# A nanobody against an HMA domain-containing protein from Spiroplasma

The target, an HMA domain-containing protein from an unclassified Spiroplasma, possibly one domain of a longer chain: MTLVKIHVPELICSSCSMAIEKRLKKIPNIEFQIGIVTRTVKITYDETLVTKEVIFQQIKKAGYDFDEIATEQL

The starting binder, a nanobody (VHH) of 114 residues: QVQLVETGGGLVQPGGSLRLSCTASGFDDDIDIMTWYRQAPGKQRELVAVILAEDDTTNYTDSVRGRFTISRDNTKNMVYLQMNSLKPEDTAVYYCNVDGSESWGQGTQVTVSS

Predicted complex (target, then binder):
């Protein structure tokens, strides 16, 4: 399992977080936490099954730019 | 109303082959991520294989890598699992899933026994 943290500057409302959540739920064996106050998303994923690029493409498909803060193998 | 229908299971000897099929219907959006899971008696459902619709990239759990092949028909919303070199530990009910759907099919039983 790998933890990636991203900063999403445009994450300012509940509808923004719902759009991101809908996309992330498509990924198998995923856990995530969306912090609207901090405008961050913490994503725990299985790196043997999906790459970080797959996760990032789902965030882009939700319509948001983002910056990677950290990636940590757990 | 999402519907997933799995077919192609059966009884096979060790070393044999089976091909599973999954028909997915009732989706409003394009399907992005397709998966196969399996559940052996008394165990939790485990992921077996993943295929990405965008570029057909595949990944497998270690226990099936090199023996199983996931594929799809991009015009029919169908997903396949070719299972070769089957072992007794592959005995399970096999389920497909698409885009993390909370709806599940009935699954298809695969039994590998001499």
């Amino acid at each position: 399992m790998t933890l990636v943290k991203i900063h999403v500057p445009e994450l300012i409302c509940s509808s923004c977080s719902m759009a991101i959540e809908k996309r992330l739920k498509k990924i198998p064996n995923i856990e995530f936490q969306i912090g609207i106050v901090t405008r961050t998303v913490k994503i725990t994923y299985d790196e043997t099954l999906v790459t970080k690029e797959v996760i990032f493409q789902q965030i882009k498909k939700a319509g948001y730019d983002f910056d990677e803060i950290a990636t940590e193998q757990l | 109303q999402v519907q997933l229908v799995e077919t192609g299971g059966g009884l096979v000897q060790p070393g044999g082959s089976l091909r599973l099929s999954c028909t997915a219907s009732g989706f409003d959006d394009d399907i992005d991520i397709m998966t196969w899971y399996r559940q052996a008696p008394g165990k939790q459902r485990e992921l077996v294989a993943v295929i990405l619709a965008e570029d057909d990239t595949t990944n497998y759990t270690d226990s099936v890598r090199g023996r199983f092949t996931i594929s799809r028909d991009n015009t029919k919303n169908m997903v396949y699992l070719q299972m070769n070199s089957l072992k007794p530990e592959d005995t399970a009910v096999y389920y497909c899933n698409v885009d993390g759907s909370e709806s599940w099919g009935q699954g298809t039983q695969v039994t590998v026994s001499s």

Residues are numbered sequentially along each chain, without an antibody numbering scheme. All structures here are predictions, and every effect comes from comparing computed interfaces rather than from measurement.

The site on the target combines helical residues K22, R23, K25, K26, V54, Q57, Q58 and K61 with loop residues I27, P28, N29, T48, L49 and T51.

In the starting binder, D29 of CDR1 forms a salt bridge with target K22, D32 pairs with target R23, K26 and K61, and D99 of CDR3 pairs with K26. Binder I33 rests against target K26 and I27, T35 against P28, L47 against P28 and L49, and L52 against V54. Binder N59 lies on target L49 and hydrogen-bonds to its backbone.

Each variant makes replacements in the binder and is compared with the incumbent, the best design so far.

## 1. L52I/D99S

What happens when L52I in CDR2 is combined with D99S in CDR3?

The variant is predicted to bind far worse, and the starting design remains the incumbent. Binder L52 lay against target V54, while D99 lay along target K26 and formed a salt bridge with it. With both replaced, the binder has no reliable placement on the target.

Isoleucine keeps leucine's hydrophobic character, whereas serine gives up aspartate's charge. The lost salt bridge is therefore the likelier cause, although this pair cannot separate the two.

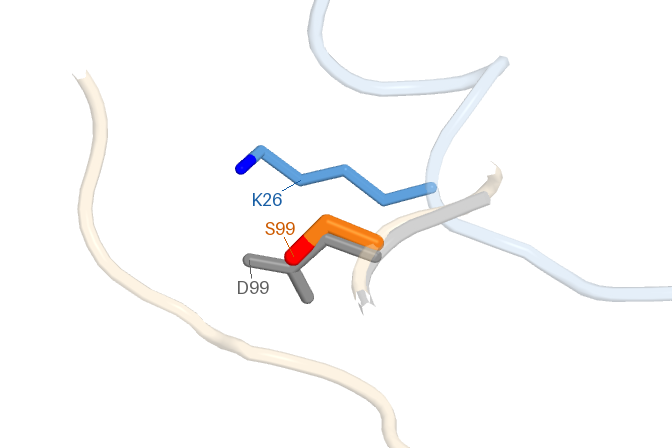
D99S beside target K26, with the old side chain in gray, the new one in orange and target residues in blue. Here and below, any dashes link polar atoms that lie close in one sampled model; the text follows the consensus of the predictions, so the two can differ.

## 2. D30E/D32W

How does the binder fare with D30E/D32W, both in CDR1?

It underperforms in silico by a wide margin, and both replacements are dropped. Binder D30 only grazed target K26, but D32 paired with target R23, K26 and K61. No dependable complex emerges for the variant.

Glutamate preserves the charge at a peripheral position. Tryptophan puts a large neutral ring where a small anion sat among cations, which makes it the stronger suspect.

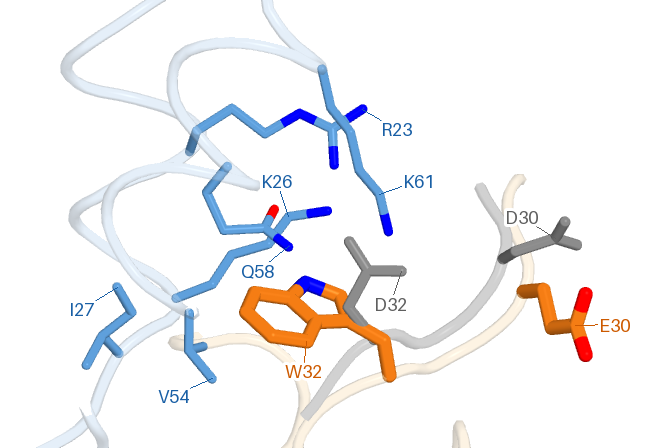
D32W and D30E, with target R23, K26, I27, V54, Q58 and K61.

## 3. L52V/G100A

What is the effect of L52V in CDR2 together with G100A in CDR3?

The variant is a better predicted binder and becomes the incumbent. Binder V52 keeps leucine's contact with target V54. G100 only brushed target K25 and K26, whereas A100 settles against K26. Elsewhere, binder E54 gains contact with target Q57, and binder I33 loses its contact with K26.

Alanine adds a methyl group that can meet the hydrocarbon part of a lysine, and it restricts the backbone more than glycine does. Either property could help, but the gain belongs to the pair, and both are carried forward.

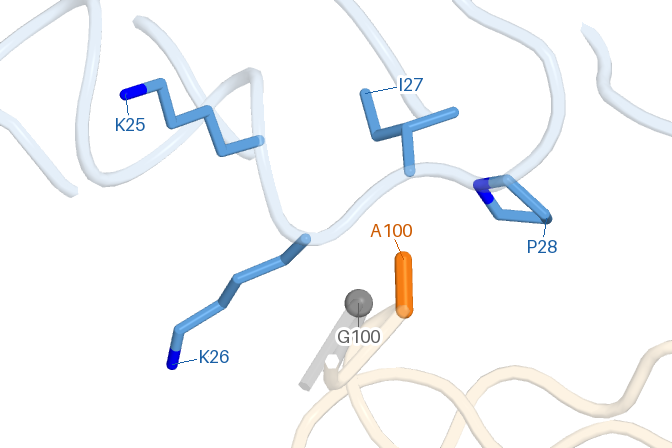
G100A, with target K25, K26, I27 and P28.

## 4. D32W

What does D32W do on its own?

It is predicted to be very harmful, so the incumbent stands. The aspartate's salt bridges to target R23, K26 and K61 cannot form with tryptophan, and the binder's position again becomes uncertain.

This replacement is enough to cause a loss like that of variant 2. Whether missing charge or added bulk matters more is not resolved here.

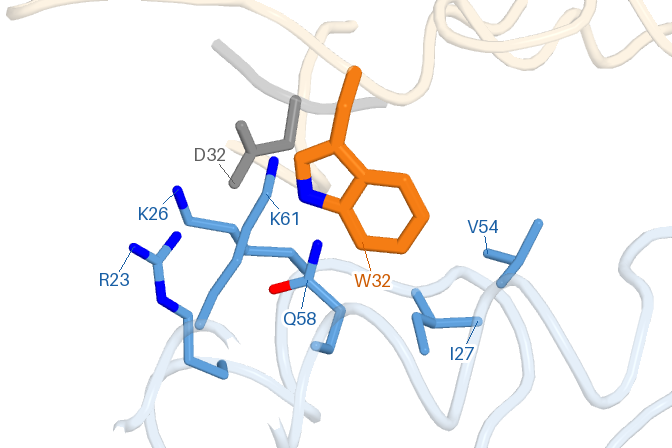
D32W, with target R23, K26, I27, V54, Q58 and K61.

## 5. D32N/E54L

How does D32N in CDR1 perform alongside E54L in CDR2?

This is a much poorer predicted binder, and it is set aside. Binder N32 makes a hydrogen bond to target K61 in place of the aspartate's salt bridges. L54 still touches target Q57 but loses the glutamate's salt bridge to K61. New contacts of binder I33 with target P28 and binder N59 with target T48 do not compensate.

Asparagine is nearly the size of aspartate, so the result points toward charge rather than bulk. Two acids go at once, however, and their shares are unknown.

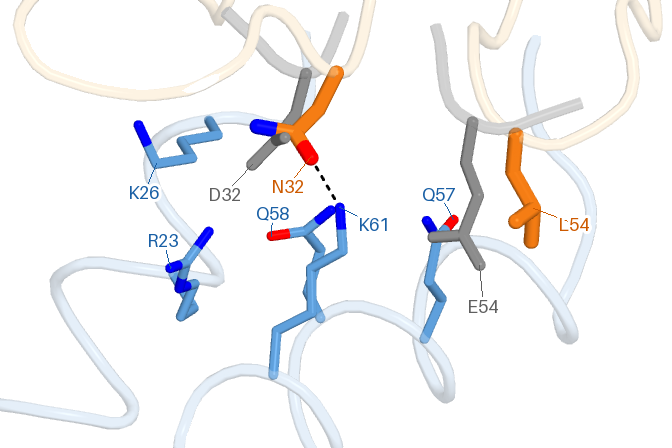
D32N and E54L, with target R23, K26, Q57, Q58 and K61.

## 6. D29E

Does lengthening a CDR1 acid with D29E make a difference?

The replacement is predicted to be harmless but brings no gain, so the incumbent keeps D29. Binder E29 retains the salt bridge to target K22 and also reaches K26, while binder E54 loses contact with target Q57.

An additional salt bridge need not improve a design. Target K26 already pairs with binder D32 and D99, so another acid may have little to add.

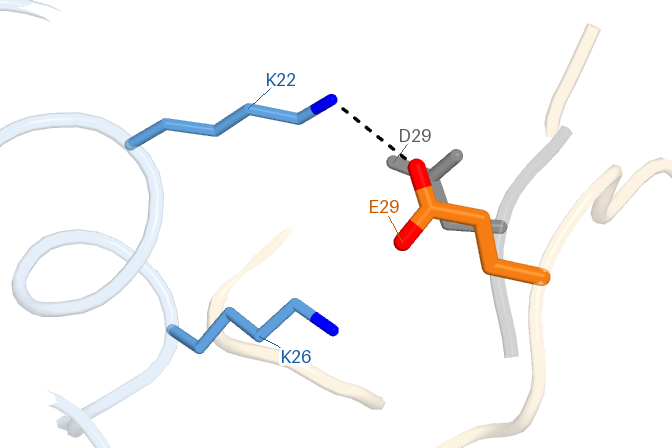
D29E, with target K22 and K26.

## 7. D30Q/D32L

What follows from D30Q/D32L in CDR1?

The variant is predicted to bind far worse and is discarded. In the incumbent, the backbone of binder D30 hydrogen-bonds to target K26, and D32 pairs with R23, K26 and K61. The variant finds no trustworthy binding arrangement.

Leucine is much smaller than tryptophan, but it is equally unable to balance positive charges. That fits the earlier results at position 32, though D30Q could contribute.

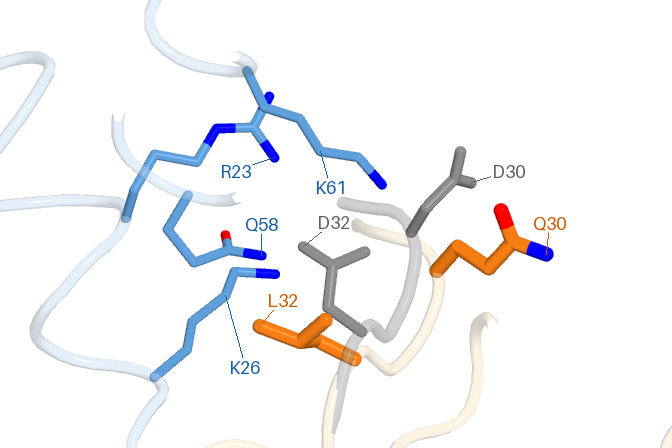
D32L and D30Q, with target R23, K26, Q58 and K61.

## 8. T35M/E54Q

How does T35M in CDR1 combine with E54Q in CDR2?

The pair underperforms in silico, and neither replacement is kept. Binder M35 lies against target P28, which T35 only skims in the incumbent, and binder I33 also gains contact with P28. Binder Q54, however, loses the salt bridge to target K61 and is left only faintly touching Q57 and K61.

Glutamine has glutamate's shape without its charge. The lost ion pair may outweigh the added hydrophobic contact, but a cost from methionine cannot be excluded.

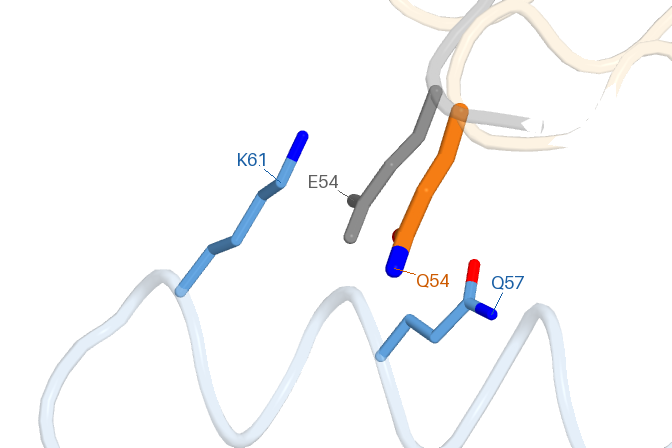
E54Q, with target Q57 and K61.

## 9. D30Q

What does D30Q do without a partner?

The variant performs about the same in silico, leaving the incumbent in place. The binder's backbone hydrogen bond to target K26 gives way to a marginal contact, and binder E54 loses touch with target Q57.

Not every acid in CDR1 is needed. This result also suggests that D32L accounts for the large loss in variant 7.

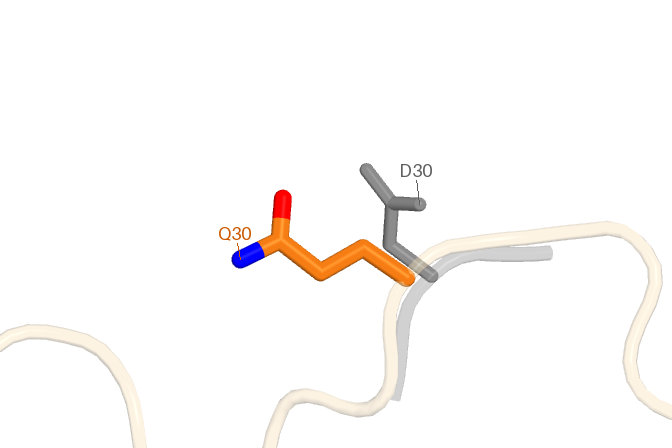
D30Q, with no target residue close enough to be drawn.

## 10. D32Y/E54D

What is the outcome of D32Y in CDR1 with E54D in CDR2?

The combination is predicted to be very harmful and is not carried forward. Binder D32 paired with target R23, K26 and K61, while binder E54 touched Q57 and paired with K61. The variant cannot be placed on the target with any certainty.

Tyrosine's hydroxyl can form hydrogen bonds but is normally uncharged, so position 32 again loses its anion. Aspartate at 54 keeps the charge with a shorter reach, and its own effect is unknown.

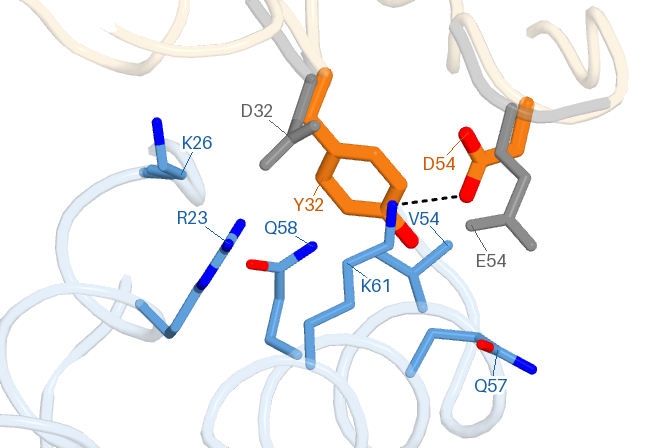
D32Y and E54D, with target R23, K26, V54, Q57, Q58 and K61.

## 11. I33F

How does an aromatic ring fare in CDR1 with I33F?

The variant is predicted to bind better and becomes the incumbent. Binder I33 rested on target I27, whereas F33 spreads across target K26, I27, P28, V54 and Q58. Binder L47 gains contact with target N29, and binder V50 with target P28. In exchange, binder V52, E54 and A100 lose their close contacts with target V54, Q57 and K26, respectively.

The ring appears to fill a largely nonpolar patch that isoleucine only partly covers. It does so while leaving the charge of neighboring binder D32 intact.

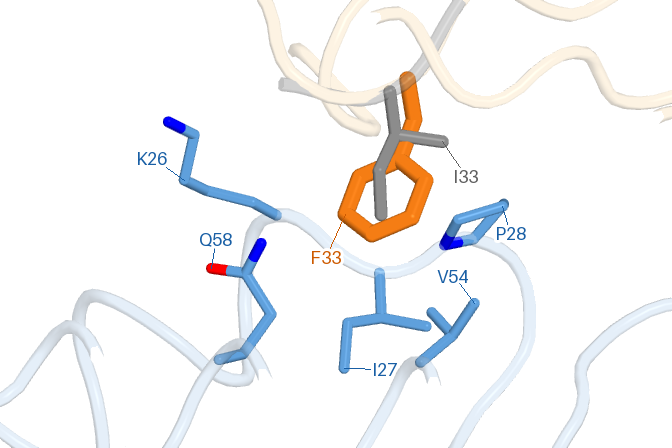
I33F, with target K26, I27, P28, V54 and Q58.

## 12. A100G

What happens if A100G returns this CDR3 position to glycine?

The variant is a poorer predicted binder, so A100 stays. The alanine lightly touches target K25, K26, I27 and P28, while glycine grazes only K25 and K26. A hydrogen bond from binder N59 to the backbone of target L49 appears but does not offset the loss.

This isolates a benefit of alanine in the current design and suggests it contributed to variant 3. Such faint contacts explain little, so the benefit may come partly from a less flexible loop.

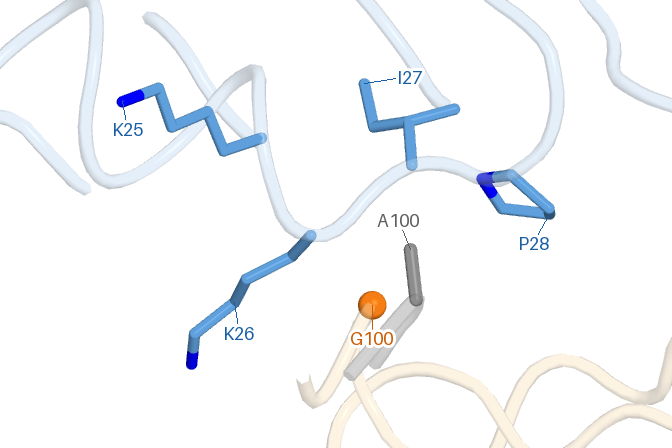
A100G, with target K25, K26, I27 and P28.

## 13. E102D

Does shortening a CDR3 acid with E102D matter?

The replacement is predicted to be neutral, and the incumbent is unchanged. Neither side chain keeps a lasting contact with the target. A conservative change that preserves charge away from the interface has little obvious way to affect it.

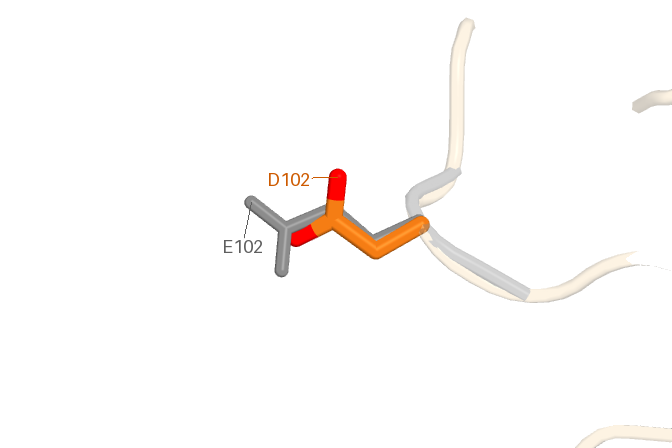
E102D, with no target residue close enough to be drawn.

## 14. D99Y

How does the binder respond to D99Y in CDR3?

It is predicted to bind far worse, so D99 is retained. The aspartate lay along target K26 and paired with its charge. With tyrosine, the binder has no well-defined position on the target.

Small serine in variant 1 and large tyrosine here both accompany a severe loss. The missing negative charge is the simplest explanation that covers both.

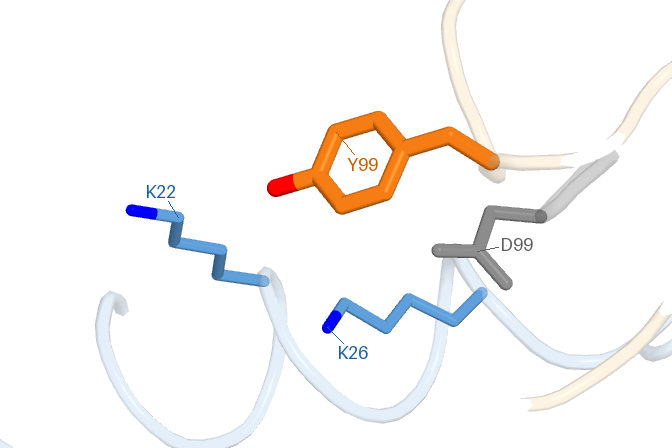
D99Y, with target K22 and K26.

## 15. D32T/N59M

What comes of D32T in CDR1 with N59M in CDR2?

The variant underperforms heavily in silico and is rejected. Binder T32 only brushes target R23, K26 and Q58, with none of the aspartate's salt bridges. Binder M59 extends the asparagine's contact with target L49 to target V50 and V54.

Methionine suits those nonpolar neighbors chemically, but any benefit is hidden in this pair. The loss most likely comes from another neutral residue at position 32.

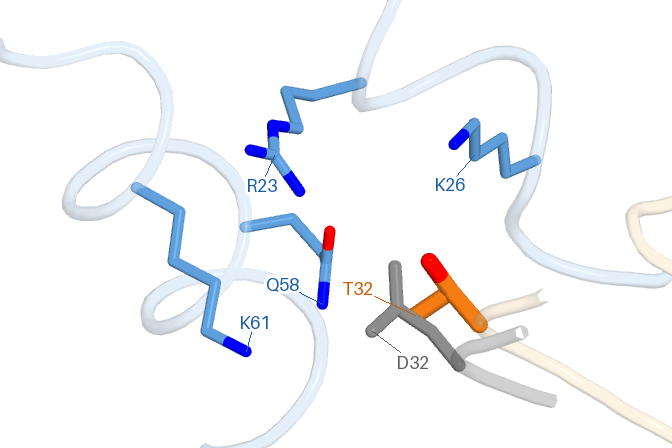
D32T, with target R23, K26, Q58 and K61.

## 16. D28T/T58A

What is the effect of D28T in CDR1 together with T58A in CDR2?

The variant outperforms the incumbent in silico and takes its place. Neither binder position holds a steady contact with the target, before or after. Elsewhere, binder V50 and framework residue T61 gain contact with target L49.

Direct contacts at the replaced positions do not explain the gain. A small shift in how the binder sits is plausible, and neither replacement can be credited alone.

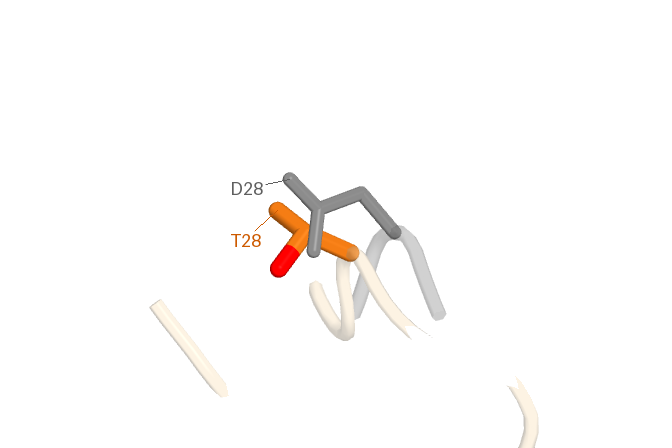
D28T, with no target residue close enough to be drawn.

## The resulting design

The best design overall is variant 16: QVQLVETGGGLVQPGGSLRLSCTASGFTDDIDFMTWYRQAPGKQRELVAVIVAEDDTANYTDSVRGRFTISRDNTKNMVYLQMNSLKPEDTAVYYCNVDASESWGQGTQVTVSS

It carries D28T/I33F/L52V/T58A/G100A. It is predicted to bind far better than the starting nanobody, and its interface is modelled with confidence.

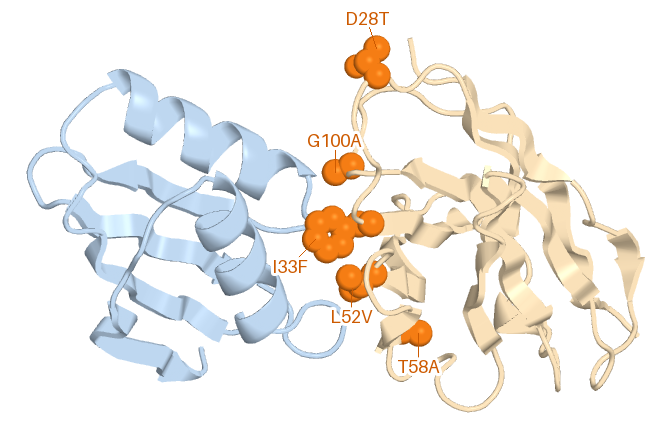
The whole final complex, with the target in pale blue, the binder in pale orange and the side chains that differ from the start as orange spheres.

## What this target wants from a binder

The predictions favor acids facing the target's basic residues. Binder D32 pairs with target R23, K26 and K61, and binder D99 with K26. Every variant that replaces either is a far poorer predicted binder. Glutamate at binder position 54, paired with target K61, also looks worth keeping, although it is only ever changed alongside another replacement.

Beside these charges, the predictions favor nonpolar coverage. Phenylalanine at binder position 33 spans target K26, I27, P28, V54 and Q58, and alanine is preferred to glycine at binder position 100. Binder T35, L47, V50, N59 and T61 together cover the loop surface around target P28 and L49. Binder positions 29, 30 and 102 tolerate the modest single replacements tried.

The main thing to avoid is a neutral side chain at binder position 32 or 99, whether small, polar or aromatic. In these predictions, extra hydrophobic contact elsewhere does not make up for losing the aspartate at 32.